# Nanobody design against a Carboxydocella nucleotidyltransferase domain-containing protein

Target sequence: MCYNKIKQLNQKAVIKMNEDVIQEMVNAIRTKFNPEQIIVFGSWARGEANEDSDIDFLVIMPDEIPNKRFLQIEIRKALRGFAIPKDVVVLSKNEISKYKNINGLVYKNALEEGRVYYGR

Starting nanobody (VHH), numbered sequentially like the target: EVQLAESGGGLVEPGGSLRLSCAASGRGSKVYTMGWGRQAPGKQRELVATINIRGRTYYVDSVKGRFTISRDNAKNTVYLQMNSLKPEDTAVYYCNALSLDEDGVLHNSWGQGTQVTVSS

Modelled complex:
Amino acid sequence: MCYNKIKQLNQKAVIKMNEDVIQEMVNAIRTKFNPEQIIVFGSWARGEANEDSDIDFLVIMPDEIPNKRFLQIEIRKALRGFAIPKDVVVLSKNEISKYKNINGLVYKNALEEGRVYYGR
Amino acid sequence: EVQLAESGGGLVEPGGSLRLSCAASGRGSKVYTMGWGRQAPGKQRELVATINIRGRTYYVDSVKGRFTISRDNAKNTVYLQMNSLKPEDTAVYYCNALSLDEDGVLHNSWGQGTQVTVSS
Repeated sequence: MCYNKIKQLNQKAVIKMNEDVIQEMVNAIRTKFNPEQIIVFGSWARGEANEDSDIDFLVIMPDEIPNKRFLQIEIRKALRGFAIPKDVVVLSKNEISKYKNINGLVYKNALEEGRVYYGR
Repeated sequence: EVQLAESGGGLVEPGGSLRLSCAASGRGSKVYTMGWGRQAPGKQRELVATINIRGRTYYVDSVKGRFTISRDNAKNTVYLQMNSLKPEDTAVYYCNALSLDEDGVLHNSWGQGTQVTVSS
């Protein structure tokens, strides 16, 4: 059903429908995983999104994450009812200091261009 | 982490306006997203508006069209212009900043708060 809905909405494009859906996805993440912040970044945050663009989420957790890959999978599972393309990156607030390579650059760019949709 | 100093709260009649400001200070810190949250008596603090370092904004639905967030990056100062105030806007308003310190640790900082009271 969700895949067909996306195809049916192609003509209506990205604007209000996608903002409403982004908010619902943010609510799904915050209620189940209790993050410190949820940031939308990438083309969506830059105002460059089109109908094929992923919604890029940066989910910042208050505490150290024992198994990051597992948490990213669980978040994706919580979002599977939303048939919009998405990508999820999870960090603890200390992890940015540990990344001195390309991953660290991506995280700093997300902080610069990202829109904070949830913060506690 | 940065220190946040709010000002501009007060008592105002319904339909009135207030302008909040908040300066962030902290040696060696880079401030990314700034924003405002509010906490009414007996309620959880809710994010109201945010603005990233590039000037892109986010507002919760209850304030869209009435509140305008802006920032001066040179002064690390965020402002909230609040128009058409309603009794429901009565709350302590807290400044919020997302920053990286000299060690690359991400901080989500909140100010001490400024009271806004809209009395009928």

All structures and binding effects described here are computed predictions, not measurements.

## Round 1: L100M

Leu100, in the binder's CDR3, packs against target Ile96 and Leu111. Predicted affinity after L100M stands level with that of the parent sequence, which is retained. Methionine keeps the Ile96 contact but loses Leu111, suggesting that this site tolerates a more flexible hydrophobic side chain.

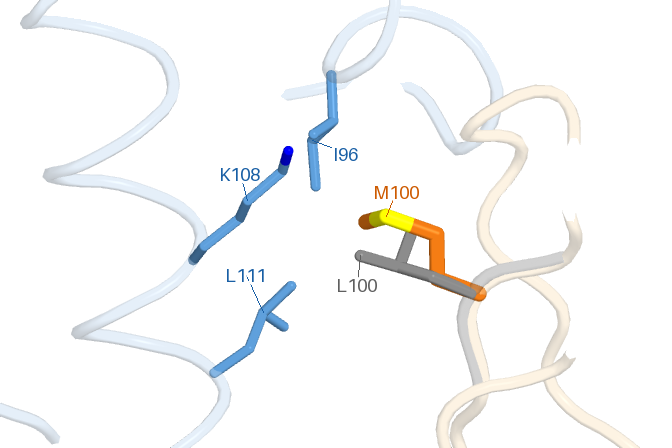
L100M near target Ile96, Lys108 and Leu111, with the old side chain in gray, the new one in orange and target residues in blue. These views use one predicted model apiece and draw its polar contacts as dashes; the text follows the consensus of the predictions, so the two can differ.

## Round 2: R54D

Arg54, in the binder's CDR2, forms a salt bridge with target Glu112. The modeled change, R54D, appears to impair binding and is dropped. No reliable pose emerges. Aspartate probably both removes the ion pair and places a negative charge beside an acidic stretch of target helix.

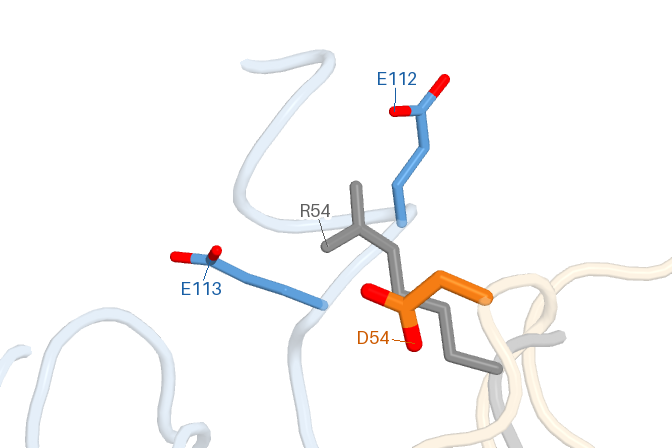
R54D with target Glu112 and Glu113.

## Round 3: N108K

Asn108, in the binder's CDR3, hydrogen-bonds to target Gln37 and the backbone of target Arg120. Binding under N108K is predicted to be impaired, and the parent sequence stays. The complex cannot be placed with confidence. A long, charged lysine may be unable to reproduce the short amide's hydrogen-bond geometry.

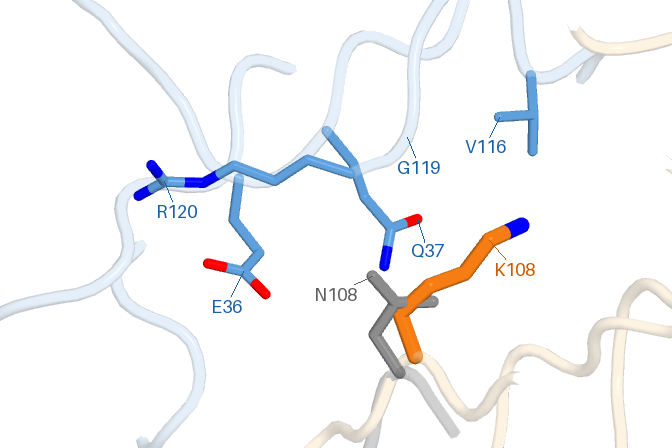
N108K with target Glu36, Gln37, Val116, Gly119 and Arg120.

## Round 4: N52G

Asn52, in the binder's CDR2, hydrogen-bonds to the backbone of target Glu113 and Gly114, where a helix ends. Predicted affinity after N52G stands far below that of the parent sequence, so the change is discarded. No dependable pose is found. Glycine has no side chain to make these bonds, which likely help anchor the loop.

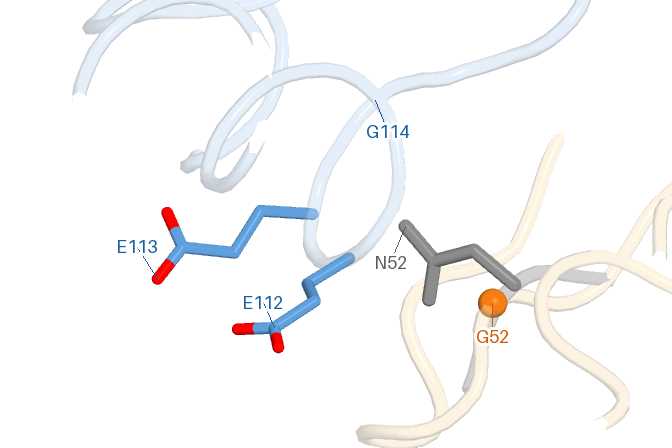
N52G with target Glu112, Glu113 and Gly114.

## Round 5: T33W

Thr33, in the binder's CDR1, rests against Val116 on a target strand. In the model, T33W appears to weaken binding, and it is not kept. The binding geometry becomes uncertain, possibly because the indole ring is too large for a space that threonine fits.

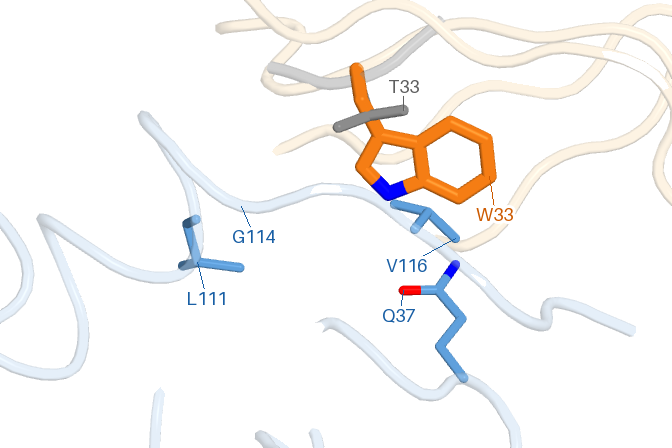
T33W with target Gln37, Leu111, Gly114 and Val116.

## Round 6: L98V

Leu98, in the binder's CDR3, packs against target Gln37. Binding under L98V is expected to be impaired, leaving the parent sequence in place. The model settles on no clear pose. Valine is shorter and branches closer to the backbone, so it may fail to reach the target strand.

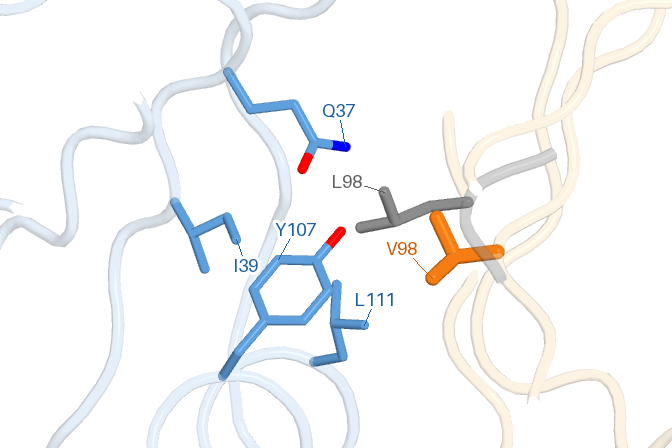
L98V with target Gln37, Ile39, Tyr107 and Leu111.

## Round 7: N52E

This round returns to binder Asn52 and its bonds to the backbone of target Glu113 and Gly114. Computed affinity after N52E stands far below that of the parent sequence, and the change is rejected. Again there is no trustworthy pose. Glutamate's carboxylate cannot donate hydrogen bonds to backbone carbonyls, and its charge probably suits the neighboring target glutamates poorly.

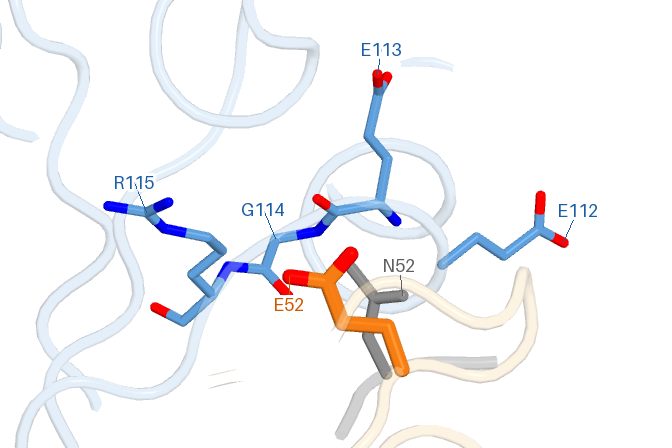
N52E with target Glu112, Glu113, Gly114 and Arg115.

## Round 8: R56W

Arg56, in the binder's CDR2, hydrogen-bonds to the backbone of target Ala45 and Arg46 and packs against Arg46. The modeled change, R56W, appears to enhance binding, and the variant becomes the parent sequence. Tryptophan gives up the hydrogen bonds but lies against target Ala45, Arg46 and Glu113. Its broad ring likely covers this surface better, while removing a positive charge next to Arg46.

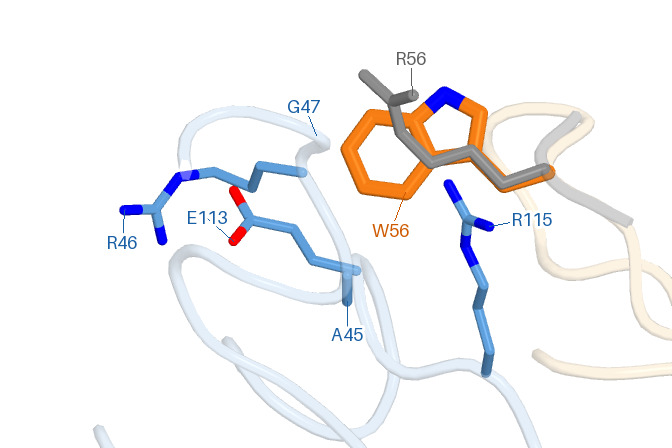
R56W with target Ala45, Arg46, Gly47, Glu113 and Arg115.

## Round 9: L100M/G104D

In the binder's CDR3, Leu100 packs against target Ile96 and Leu111, while Gly104 only grazes target Ile96, Ser97 and Lys100. Binding under L100M/G104D is predicted to be improved, and both changes enter the parent sequence.

Binder Asp104 makes a backbone hydrogen bond to target Ser97 and forms a salt bridge with target Lys100, against which it also packs. Binder Met100 now contacts target Tyr107, and binder Leu106 loses target Ile60. Since L100M alone was neutral in round 1, the new charge pair is the likelier source of the gain.

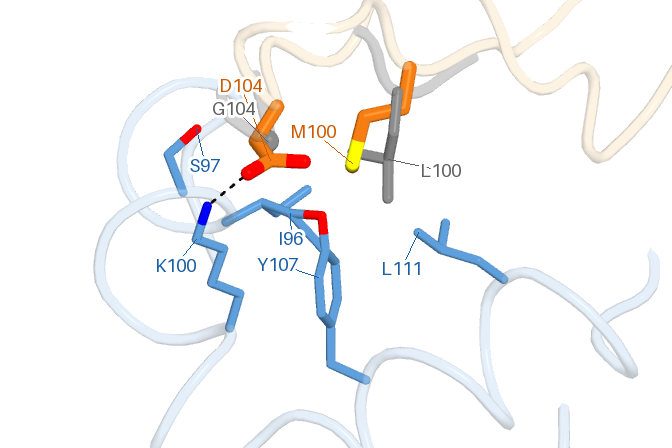
L100M/G104D with target Ile96, Ser97, Lys100, Tyr107 and Leu111.

## Round 10: T33E

Binder Thr33 still packs against target Val116. Predicted affinity after T33E stands far below that of the parent sequence, which is retained. Glutamate hydrogen-bonds to target Gln37 and forms a salt bridge with target Lys93, but the pose shifts. Binder Thr50 loses its backbone bond and packing at target Val116, and framework Leu47 leaves target Tyr118. The new contacts apparently do not compensate for the disturbed fit along this strand.

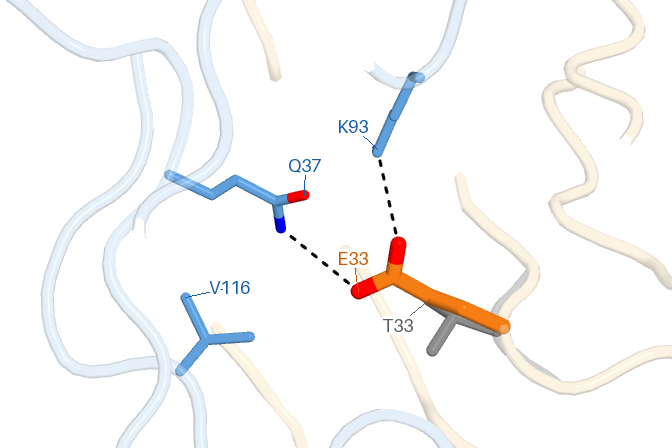
T33E with target Gln37, Lys93 and Val116, the old binder overlaid on the new pose.

## Round 11: T33Y/I53W

Binder Thr33 contacts target Val116, and Ile53 in CDR2 contacts target Glu112. When modeled, T33Y/I53W appears to impair binding, and neither change is kept. Tyr33 still meets Val116, but Trp53 finds no stable partner. Binder Asn52 loses its bond to target Glu113, and binder Leu98 separates from target Gln37. The added bulk may distort the fit, although the effects of the two changes cannot be separated.

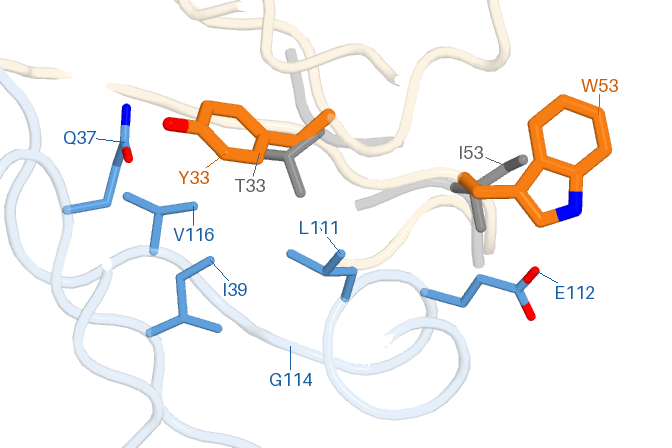
T33Y/I53W with target Gln37, Ile39, Leu111, Glu112, Gly114 and Val116.

## Round 12: Y32T

Tyr32, in the binder's CDR1, packs against Leu111 and Glu112 on a target helix. Binding under Y32T is predicted to be preserved, and the parent sequence keeps tyrosine. Threonine maintains that packing and adds a hydrogen bond to the Leu111 backbone, while binder Asn108 loses its bond to target Gln37. An aromatic ring thus seems dispensable if the replacement still touches the same surface.

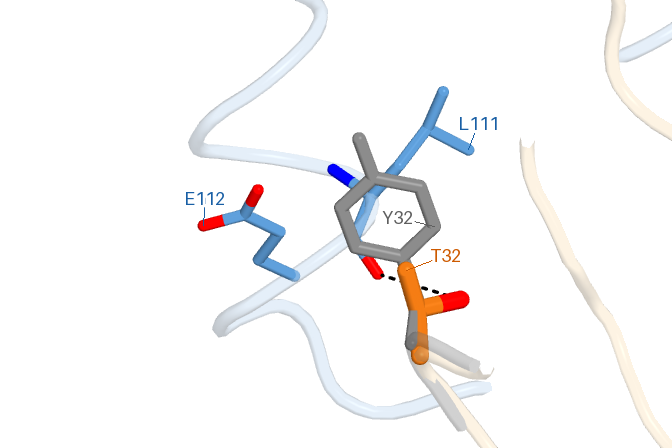
Y32T with target Leu111 and Glu112.

## Round 13: R54L/L106S

Binder Arg54 now forms salt bridges with target Glu112 and Glu113, and Leu106 in CDR3 packs against target Ile96 and Leu111. Computed affinity after R54L/L106S stands below that of the parent sequence, so the pair is dropped.

Leu54 merely brushes Glu112, while Ser106 bonds to the Ile96 backbone and contacts target Tyr107. The pose moves, breaking the links from binder Lys30 to target Glu112 and from binder Asn52 to target Glu113. The lost charge, the lost hydrophobic bulk or both could be responsible.

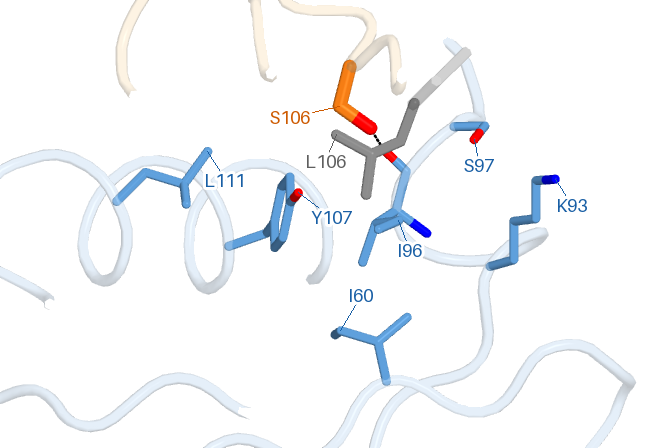
The L106S change with target Ile60, Lys93, Ile96, Ser97, Tyr107 and Leu111.

## Round 14: N52L

Binder Asn52 continues to bond to the backbone of target Glu113 and Gly114. The modeled change, N52L, appears to impair binding severely and is discarded. No convincing pose results. Leucine is close to asparagine in shape but cannot hydrogen-bond through its side chain. Together with the glycine and glutamate results, this points to a need for the amide itself.

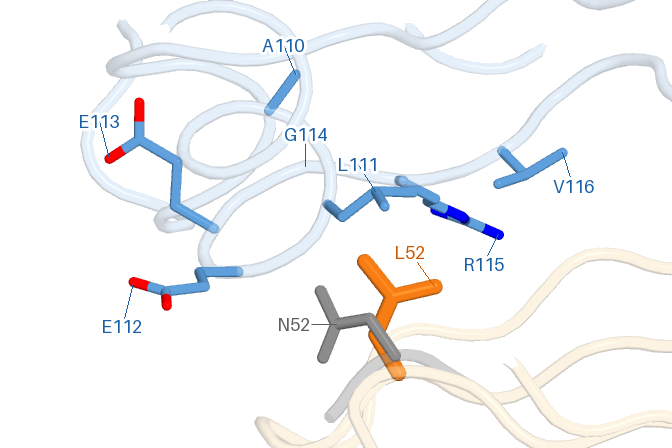
N52L with the target stretch from Ala110 to Val116.

## Round 15: Y58Q

Tyr58, in the binder's CDR2, hydrogen-bonds to target Gln23 and packs against target Tyr117. Binding under Y58Q is predicted to be improved, and this variant becomes the parent sequence. Glutamine keeps the Tyr117 packing and hydrogen-bonds to target Glu19 and Tyr117, so a flexible amide may suit this polar site better than a rigid ring. CDR3 also adjusts: binder Met100 gains target Ile96 and Lys108, while binder Asp104 trades packing on target Lys100 for Ile96.

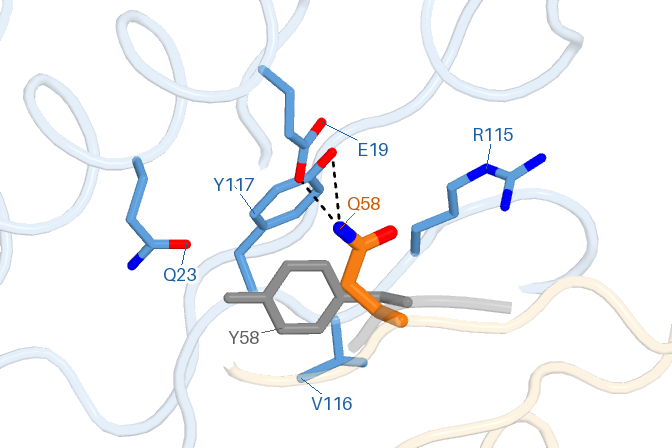
Y58Q with target Glu19, Gln23, Arg115, Val116 and Tyr117.

## Round 16: Y32Q/N108Q

Binder Tyr32 packs against target Leu111 and Glu112, and binder Asn108 bonds to target Glu36, Gln37 and the Arg120 backbone. Predicted affinity after Y32Q/N108Q stands far below that of the parent sequence, and both changes are rejected.

Gln32 retains only Leu111. Gln108 keeps the bonds to Glu36 and Gln37 but loses Arg120. Binder Thr33 also leaves target Val116, and binder Thr50 loses its bond to that residue's backbone. Either glutamine could be upsetting the alignment with the target strand.

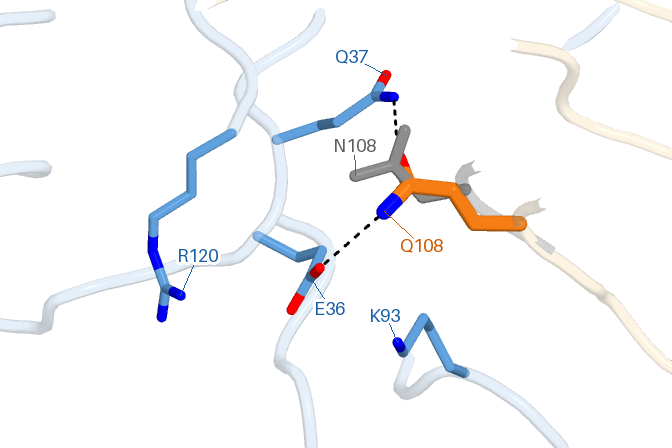
The N108Q change with target Glu36, Gln37, Lys93 and Arg120.

## Round 17: Y32S

Here binder Tyr32, which lies against target Leu111 and Glu112, is changed alone. In the model, Y32S appears to weaken binding sharply, and it is not adopted. Serine bonds to the Leu111 backbone, as threonine did, but no longer packs against the helix. Binder Lys30 and Arg54 both lose their salt bridges to target Glu112. Threonine's extra methyl group may supply packing that holds this region together, although it was tested in an earlier parent sequence.

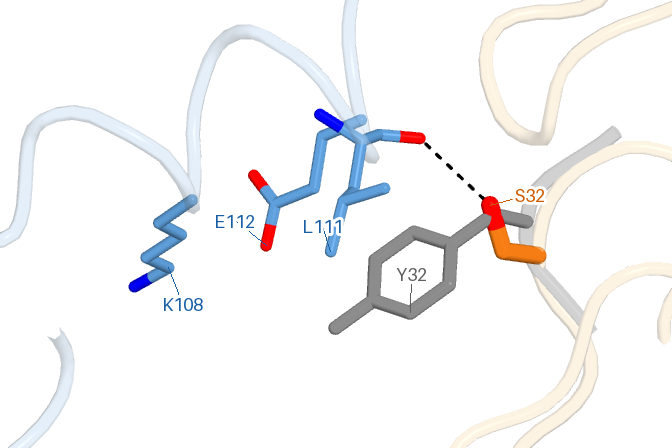
Y32S with target Lys108, Leu111 and Glu112.

## Round 18: I53A/D104G

Binder Ile53 packs against target Glu112. Binder Asp104 contacts target Ile96, bonds backbone to backbone with target Ser97 and now forms a salt bridge with target Lys108. Binding under I53A/D104G is expected to be impaired, so the parent sequence stands.

Ala53 and Gly104 make only marginal contact, and binder Lys30 loses its salt bridge to target Glu112. The result is consistent with a useful role for Asp104, but the alanine may share responsibility.

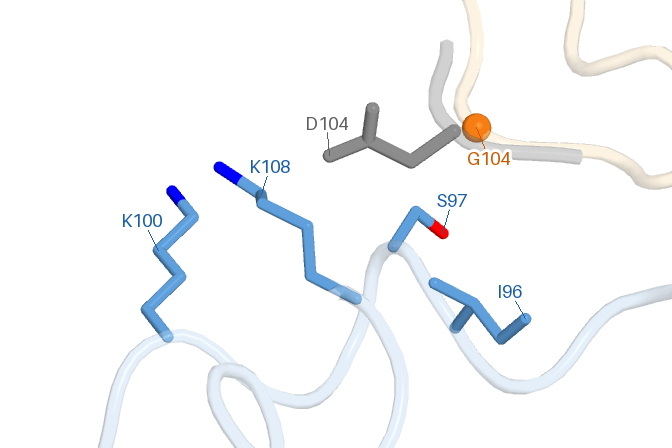
The D104G change with target Ile96, Ser97, Lys100 and Lys108.

## Final design and what the target favors

The best design comes from round 15 and carries R56W/Y58Q/L100M/G104D. It is predicted to bind far better than the starting nanobody, and its interface is modeled with confidence.

Final sequence: EVQLAESGGGLVEPGGSLRLSCAASGRGSKVYTMGWGRQAPGKQRELVATINIRGWTQYVDSVKGRFTISRDNAKNTVYLQMNSLKPEDTAVYYCNALSMDEDDVLHNSWGQGTQVTVSS

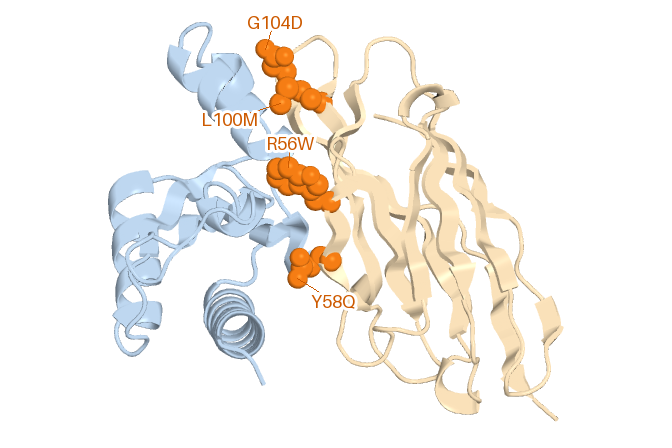
The final complex, with the target in pale blue, the binder in pale orange and side chains that differ from the start as orange spheres.

The predictions favor a binder that holds the end of the target helix at Leu111 to Gly114 and the strand that follows. Asparagine at binder position 52 is the clearest requirement, bonding to the target backbone. Around it, positive side chains at binder positions 30 and 54 pair with target Glu112. Position 32 needs enough bulk to pack against target Leu111 and Glu112, which tyrosine or threonine provides. Compact Thr33 and the hydrogen bond from Thr50 seat the binder on target Val116.

The predicted gains lie around this core: a broad aromatic ring at binder position 56 against target Ala45 and Arg46, an amide at 58 for target Glu19 and Tyr117, and probably an acid at 104 near target Lys100 and Lys108. Elsewhere in CDR3, the models support leucine at 98, leucine or methionine at 100 and asparagine at 108. Ile53 and Leu106 also seem worth keeping, although neither was changed alone.

The predictions argue against replacing binder Asn52, placing acids at 33 or 54, putting large rings at 33, shrinking 32 to serine or 98 to valine, and lengthening 108. New polar contacts appear to offer little when they come at the cost of the existing backbone bonds and packing.